Client: The target is a bacterial VOC domain-containing protein.

Its sequence is: MPALPPGTPCRHGRRHHQPPGRQAAMTSDGAWTFDHVNFSVAGEPAILKFFADVLGWQPGHRPPFPVPGAWLYQGQDALVHLVATEGDAPGLVFSHIAFRTTQDAADVLARVRASGMPHRVQSHPERAAAQIFVQLPGAVVLELEARLSGPLDGAHDAG

The starting minibinder is: MISNPSMIIKAKAKSKDNIDVRVYDDLTGKELEIKEKKTIKAGEDEDYYYASADVEYENGEKEKLHVLVPKDAEDGEAVIVPPFI

Co-folded model of the target and the binder:
């Protein structure tokens, strides 16, 4: 499919060139979408083959984190994140699950603060996103990714 | 497991050997001083500085931090890898 100039299907049908993002934001903003599950892995060559053969999910782009790992893609979605560990036993261990919203991160963080749950916050301004990791009762951690529109730490300081 | 207190974690870097991490209690805004930091790994590629370190906070809590800082980021901006890795 490397046809350049490719026959873009809409070249002759430019009548429907509308960016639908504004209307979608007005009608469906704030929904939470599953983003990914994260596992730590030791001794994993067979596990990559399992995901590839059974699910069709292949390793793809991953930021250059200082720990080895892989992001496994279905299409454009990196649904499984693997982080290699120096653990003694081979296998996968559940780490956390992640959801994403278009809600403002300051609003999400305010609700997390009000919940009283332990959490960690980090910002990724280059992606216009913030991640909030929340410790639920027991061993479950939840990652919440929301839209970053400004600095988070300045909004809650008691000036 | 995410232990108390709840935190906002920020980092900046001028080189692979000069990565500054600051941690704030998210509920009070007060900085948690890092009492000891033991760098495990540090380096860079074309676009990022990165490091891993064992840290102990002044309250005695310990964790392993992984940091990825874009070389063109403004001060105080970073990508932090969670401590569960």
């Amino acid at each position: 499919m490397p046809a350049l100039p490719p026959g873009t299907p809409c070249r002759h049908g430019r009548r429907h060139h509308q960016p639908p993002g504004r209307q979608a934001a007005m009608t469906s903003d704030g929904a939470w979408t599953f983003d990914h599950v994260n596992f730590s892995v030791a001794g994993e060559p067979a596990i990559l083959k399992f995901f590839a053969d059974v699910l069709g999910w292949q390793p793809g782009h991953r930021p250059p984190f200082p720990v080895p790992g892989a992001w496994l893609y279905q299409g454009q979605d990196a649904l499984v994140h693997l982080v290699a560990t120096e653990g003694d036993a081979p296998g996968l261990v559940f780490s956390h699950i992640a959801f994403r919203t278009t809600q403002d991160a300051a609003d999400v963080l305010a609700r997390v603060r009000a919940s009283g749950m332990p959490h960690r916050v980090q910002s990724h301004p280059e992606r216009a996103a913030a991640q909030i990791f929340v410790q639920l009762p027991g061993a479950v951690v939840l990652e919440l990714e929301a839209r970053l529109s400004g600095p988070l730490d300045g909004a809650h300081d008691a000036g | 497991m995410i232990s108390n207190p709840s935190m906002i974690i920020k980092a900046k870097a001028k080189s692979k050997d000069n990565i500054d991490v600051r941690v704030y209690d998210d509920l009070t805004g007060k900085e948690l001083e890092i009492k000891e930091k033991k760098t495990i790994k540090a380096g860079e590629d074309e676009d990022y500085y990165y490091a891993s370190a064992d840290v102990e906070y002044e309250n005695g809590e310990k964790e392993k931090l992984h940091v990825l800082v874009p070389k063109d980021a403004e001060d105080g901006e970073a990508v932090i890898v969670p401590p569960f890795i």

Consultant: Every structure and binding effect here is a computed prediction, with nothing measured in a lab.

Client: What happens with Y48L, in the binder's fourth strand, together with A73L in a loop?

Consultant: That design is expected to be a weaker binder, so the starting sequence remains the working design. Binder Y48 rests against target P64, while A73 has no lasting contact, and the variant cannot be placed reliably on the target. Aromatic rings stack well on proline, making the lost ring a plausible cause, though both substitutions arrive together.

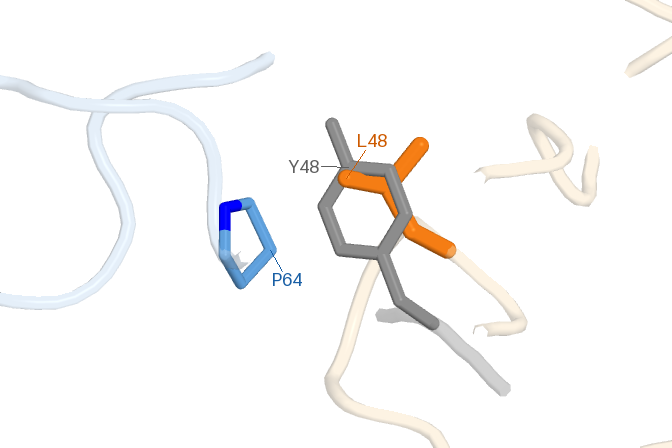
Y48L beside target P64, with the old side chain in gray, the new one in orange and the target in blue. In every panel, a dashed line is a polar contact in that particular model; the text goes by what most predictions agree on, which may be fewer bonds.

Client: And A78N, in a binder loop?

Consultant: A stronger binder is expected, and this becomes the working design. A78 only grazes target S123, whereas N78 hydrogen-bonds to it through its own backbone. Elsewhere, binder I8 gains packing against target L152, and binder L68 against target P63. Since the new bond uses the main chain, asparagine may help by favoring a suitable loop shape.

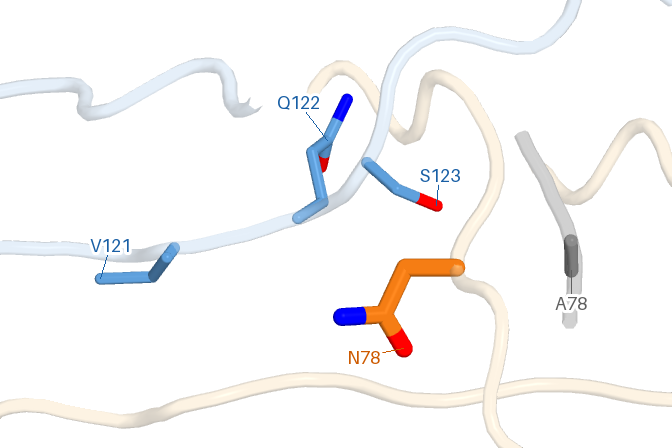
A78N with target V121, Q122 and S123.

Client: How about I8Y in the first strand?

Consultant: It is expected to be a much weaker binder, and I8 stays. The isoleucine lies against the hydrophobic side chains of target V121 and L152. With tyrosine, no dependable bound arrangement emerges, which suggests that a large ring with a polar tip fits this patch poorly.

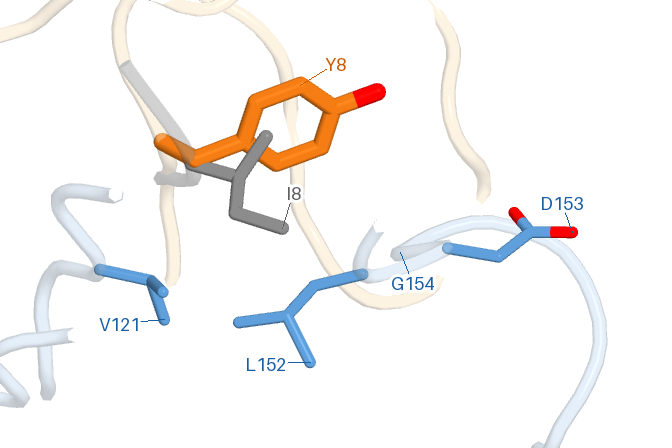
I8Y with target V121, L152, D153 and G154.

Client: What about pairing K10H in that strand with D26K in a loop?

Consultant: The pair is expected to make a far weaker binder and is dropped. Binder K10 only brushes target L152, but D26 forms a salt bridge with target R113 and a hydrogen bond with target H119. The variant's position is uncertain. Lysine would put a positive charge beside the arginine, a likely problem, although K10H may contribute.

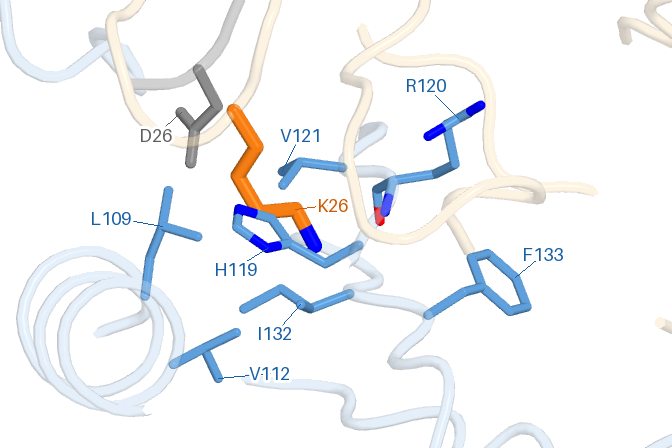
D26K laid onto the earlier design's pose, with target residues including L109, H119 and R120.

Client: Does M7I, in the first strand, make a difference?

Consultant: Binding is expected to be about the same, so the working design keeps M7. Either residue pairs its backbone with those of target H119 and V121 and leans against target R120. Such strand pairing needs no particular side-chain atoms, and isoleucine is comfortable in strands, which probably explains the tolerance.

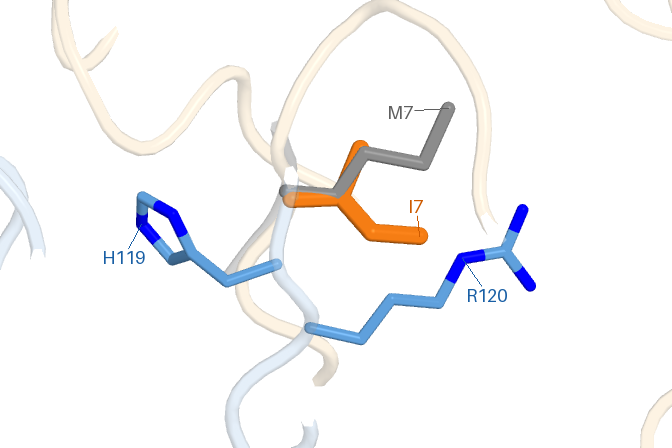
M7I with target H119 and R120.

Client: Suppose the binder takes S3A and I85Q in loops, plus M7Q and V67T in strands.

Consultant: Then a much weaker binder is expected, and none is kept. Beforehand, the backbone of binder S3 bonds to target R120, and M7 pairs with that same target strand. Binder V67 lightly touches target P66, as binder I85 does target N38 and V83. Afterward there is no trustworthy placement. Replacing several hydrophobic side chains with polar ones could disturb the fold or the interface, but no single substitution can be blamed.

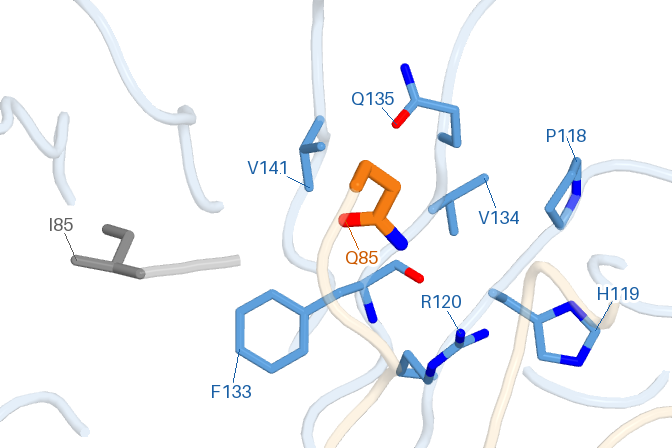
I85Q superimposed on the earlier design's pose, with target residues including F133, Q135 and V141.

Client: What comes of M7E, E63K and I80K in strands, with E77A in a loop?

Consultant: This design is expected to be a far weaker binder and is set aside. In the working design, binder M7 lies against target R120 and E63 forms a salt bridge with it. Binder E77 has no stable partner, and I80 skims target Q122, S123 and Q131. The new contacts are unresolved. Reversing the charge at position 63 could repel R120, but every substitution here alters charge.

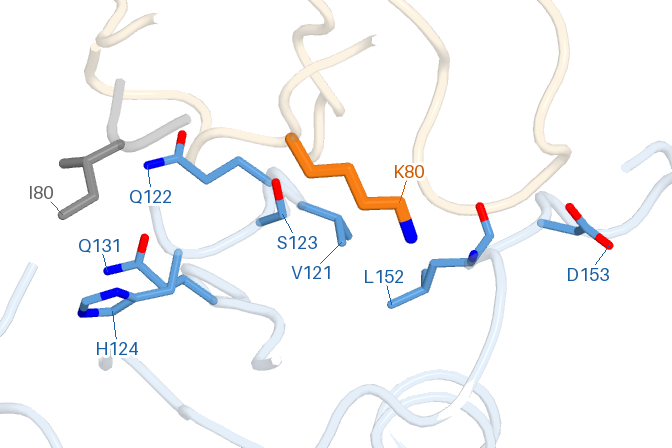
I80K laid onto the earlier design's pose, with target residues including Q122, S123 and Q131.

Client: And V81M in the sixth strand, with F84Y in the tail?

Consultant: No real change in binding is expected, and the working design stands. The longer M81 settles against target Q122, which valine hardly reaches. Meanwhile, binder Y84 keeps phenylalanine's contact with target F133 but loses that with target V141. The gain and loss may offset each other.

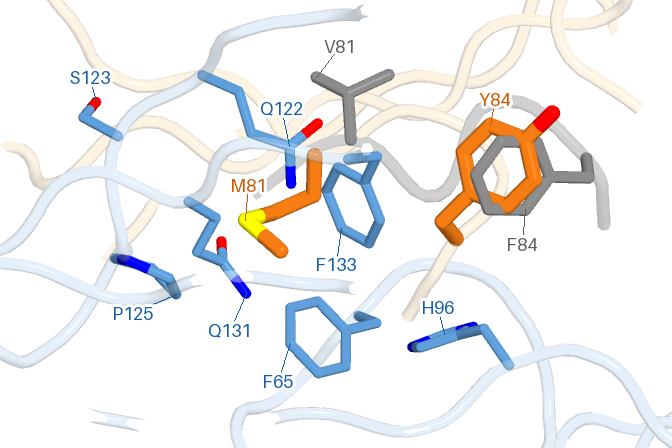
F84Y and V81M, with the old binder laid onto the new pose and target residues including H96, Q122 and F133.

Client: How does N78E fare on its own?

Consultant: It is expected to give a much weaker binder, so N78 stays. Asparagine's backbone bonds to target S123, while the glutamate variant has no convincing bound position. A longer, charged side chain may upset the loop's shape or suit its surroundings poorly. Residue identity can evidently matter even where the contact uses the backbone.

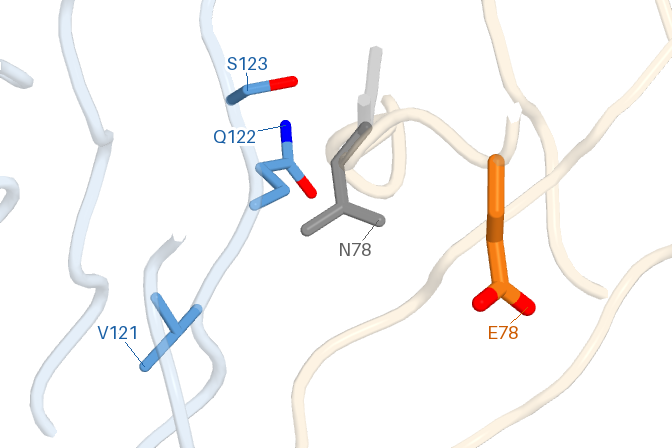
N78E overlaid on the earlier design's pose, with target V121, Q122 and S123.

Client: What about I2L, P5Y and S6L in the opening loop, along with I80V?

Consultant: A far weaker binder is expected, and all are discarded. Binder I2 nestles among target P118, H119, R120, F133, Q135 and V141. The backbone of binder P5 bonds to target R120, S6 hydrogen-bonds to target H119, and I80 makes only glancing contacts. The variant cannot be positioned with confidence. Leucine lacks serine's hydroxyl and branches differently from isoleucine, so both bonding and fit may suffer.

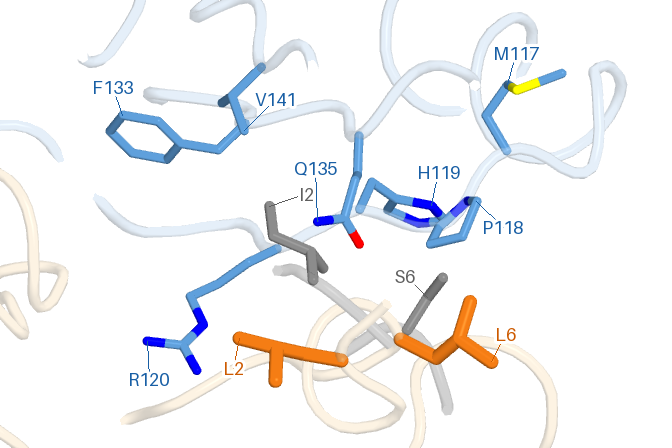
I2L and S6L with target residues including P118, H119, F133 and V141.

Client: And P5D and D26N in loops, combined with K41Y and A51R in strands?

Consultant: That combination is expected to be a much weaker binder and is not carried forward. Binder P5 bonds through its backbone to target R120, D26 pairs with target R113, and binder K41 and A51 just reach target P66. No reliable complex shows what replaces these contacts. Asparagine lacks the charge for a salt bridge, and losing proline may loosen the opening loop, but neither effect is isolated.

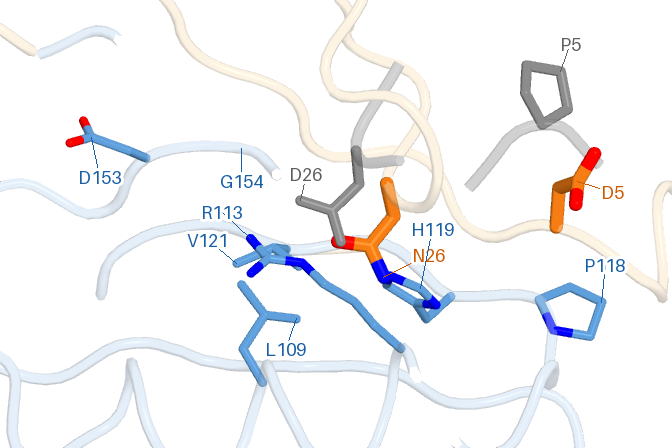
D26N and P5D laid onto the earlier design's pose, with target residues including R113, P118 and H119.

Client: What if M7I comes with E63N in the fifth strand?

Consultant: The result is expected to be a weaker binder, so neither is adopted. Binder I7 preserves the strand pairing, but N63 only grazes target R120, where E63 forms a salt bridge. Binder P5 also loses its backbone bond to R120, although I2 picks up target V134. Because M7I alone makes little difference, the lost negative charge is the likeliest cause.

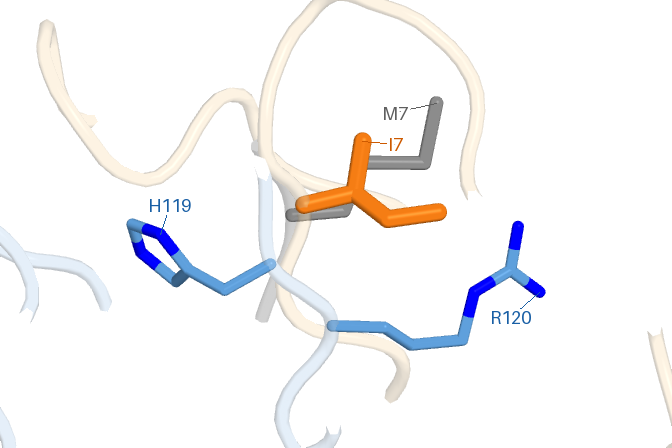
M7I shown beside target H119 and R120.

Client: How about M7F and A51V in strands, with T28I and E77L in loops?

Consultant: Expect a far weaker binder, leaving the working design unchanged. Of these binder residues, only M7 is closely engaged, along target H119 to V121. T28 brushes target H156, A51 brushes target P66, and E77 holds no steady contact. The variant finds no clear seat on the target. A rigid ring at position 7 might crowd the paired strands, though the other substitutions could also matter.

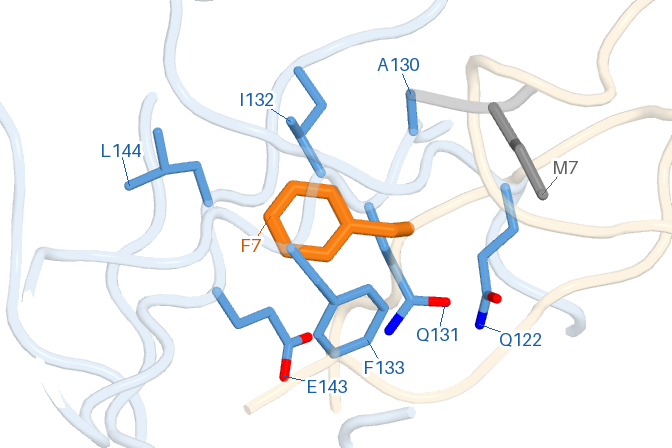
M7F superimposed on the earlier design's pose, with target residues including Q122, Q131 and F133.

Client: What do M1L, M7F, L68V and N78H do together?

Consultant: They are expected to produce a much weaker binder, and none is retained. Binder L68, in the fifth strand, covers target P63, P64 and F65, which a shorter valine might not reach. Binder M7 and N78 supply backbone bonds, while M1 lightly touches target Q135 and A139. With the new arrangement uncertain and several contact regions altered, the cause stays open.

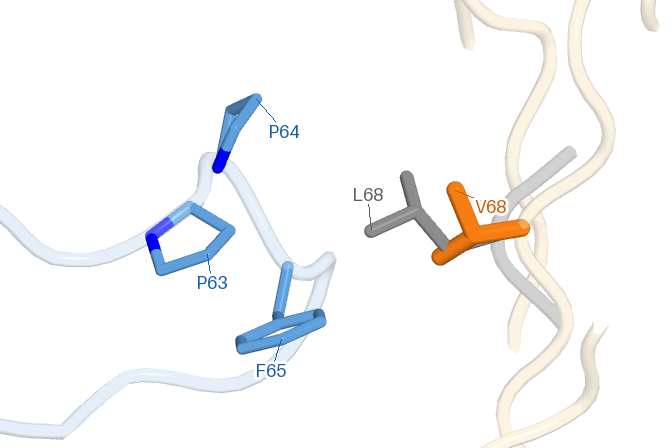
L68V with target P63, P64 and F65.

Client: And Y48R alone?

Consultant: This is expected to be a far weaker binder, so Y48 remains. Tyrosine offers target P64 a flat aromatic face, whereas arginine is flexible and charged, and its variant has no well-defined placement. Together with the earlier design containing Y48L, this suggests that the proline is best met by a ring.

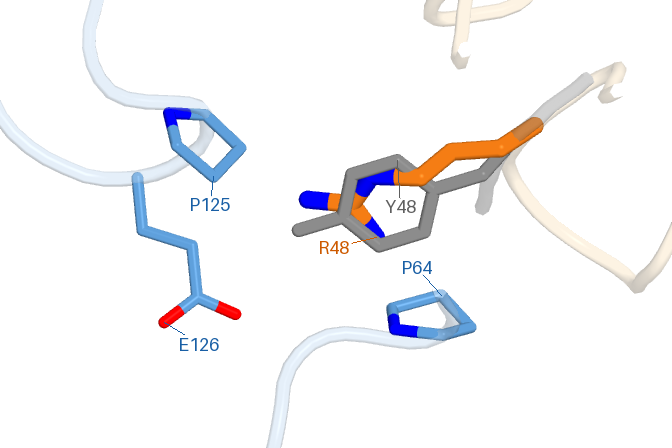
Y48R with target P64, P125 and E126.

Client: What about I8V and P70A in strands, with K30E and E46K in loops?

Consultant: That design is expected to be a stronger binder, and all four substitutions join A78N in the working design. Binder V8 keeps isoleucine's contacts with target V121 and L152 and adds H156, while binder N78 gains packing against target P125. Binder positions 30 and 46 have no lasting contact before or after, and A70 gives up proline's faint touch on P125. A compact branched residue seems to suit position 8, but the gain belongs to the whole set.

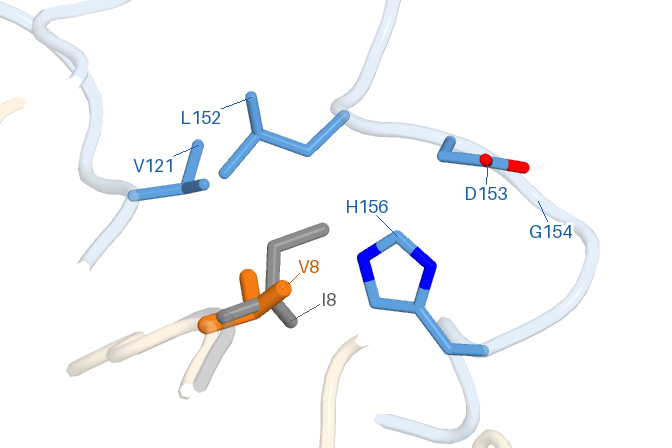
I8V with target residues including V121, L152 and H156.

Client: How does the binder respond to V67M in its fifth strand, plus N78L?

Consultant: It is expected to be a much weaker binder, so both are dropped. Binder V67 scarcely meets target P66, while N78 bonds to target S123 and rests on P125. The variant's contacts cannot be established. The earlier N78E result makes position 78 a reasonable suspect, although a longer side chain at 67 could also disturb the fold.

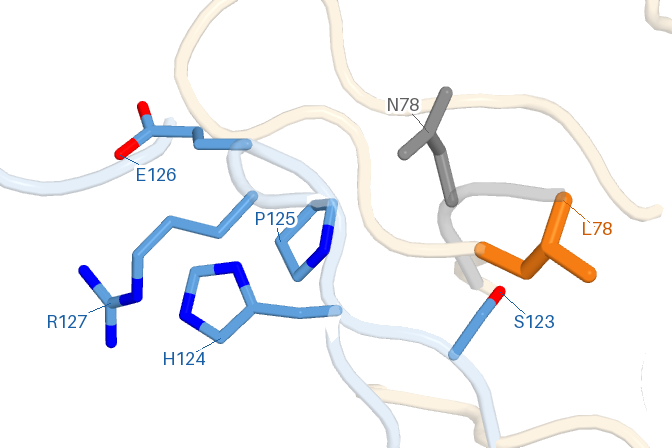
N78L overlaid on the earlier design's pose, with target residues including S123, H124 and P125.

Client: And L27N with P82G, both in loops?

Consultant: A stronger binder is expected, and both enter the working design. Binder L27 lies against target R113, which N27 only brushes, and neither residue at binder position 82 has a steady contact. Binder I2 also loses its packing against target Q135, and binder V79 its backbone bond to target Q122. These contacts do not explain the improvement.

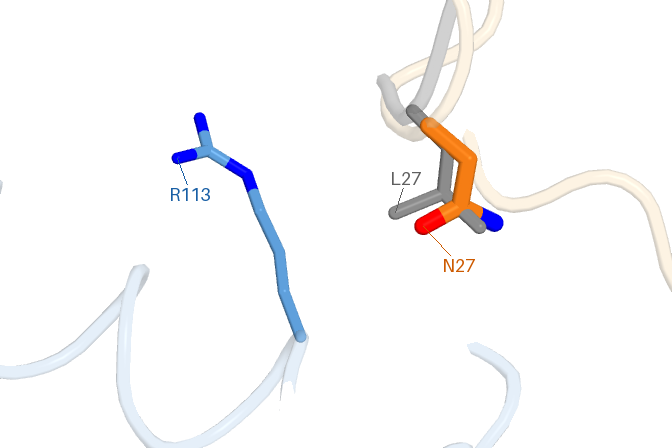
L27N beside target R113.

Client: Which design comes out best overall?

Consultant: The one carrying I8V, L27N, K30E, E46K, P70A, A78N and P82G. It is expected to be a much stronger binder than the starting design, and its interface is predicted with confidence.

Its sequence is: MISNPSMVIKAKAKSKDNIDVRVYDDNTGEELEIKEKKTIKAGEDKDYYYASADVEYENGEKEKLHVLVAKDAEDGENVIVGPFI

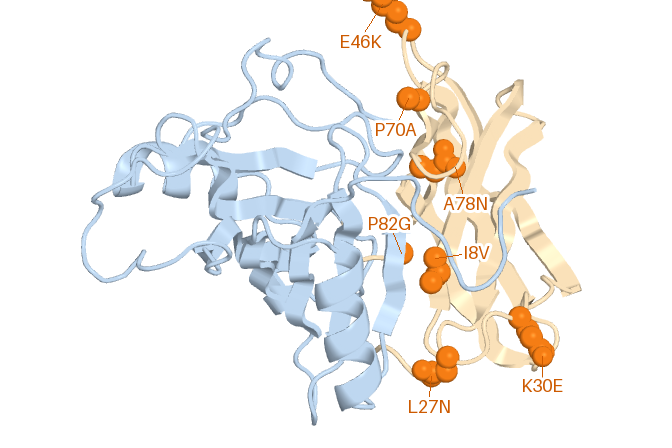
The whole final complex, with the target in pale blue, the binder in pale orange and side chains that differ from the start as orange spheres.

Client: So what does this target want from a binder?

Consultant: The predictions favor a strand that pairs with target H119 and V121 through the backbones of binder positions 7 and 9. Methionine or isoleucine serves at 7. Position 8 suits a compact hydrophobic residue, valine or isoleucine, against target V121 and L152. Just ahead of that strand, binder I2 fills a patch including target F133 and V141, and S6 offers a hydroxyl to target H119.

Acidic side chains meet the target's arginines: binder D26 pairs with R113, and binder E63 with R120, the latter having the cleaner evidence. The target's proline-rich loop, from P63 to V67, is covered by rings and hydrophobic side chains, including binder Y48, Y50, L68 and I85. At binder position 78, asparagine is favored over alanine and glutamate.

The clearest things to avoid are tyrosine at 8, arginine at 48 and glutamate at 78, each predicted to weaken binding greatly on its own. Removing the acids at 26 and 63, or altering I2, S6 or L68, also looks risky, though that evidence comes from combined substitutions.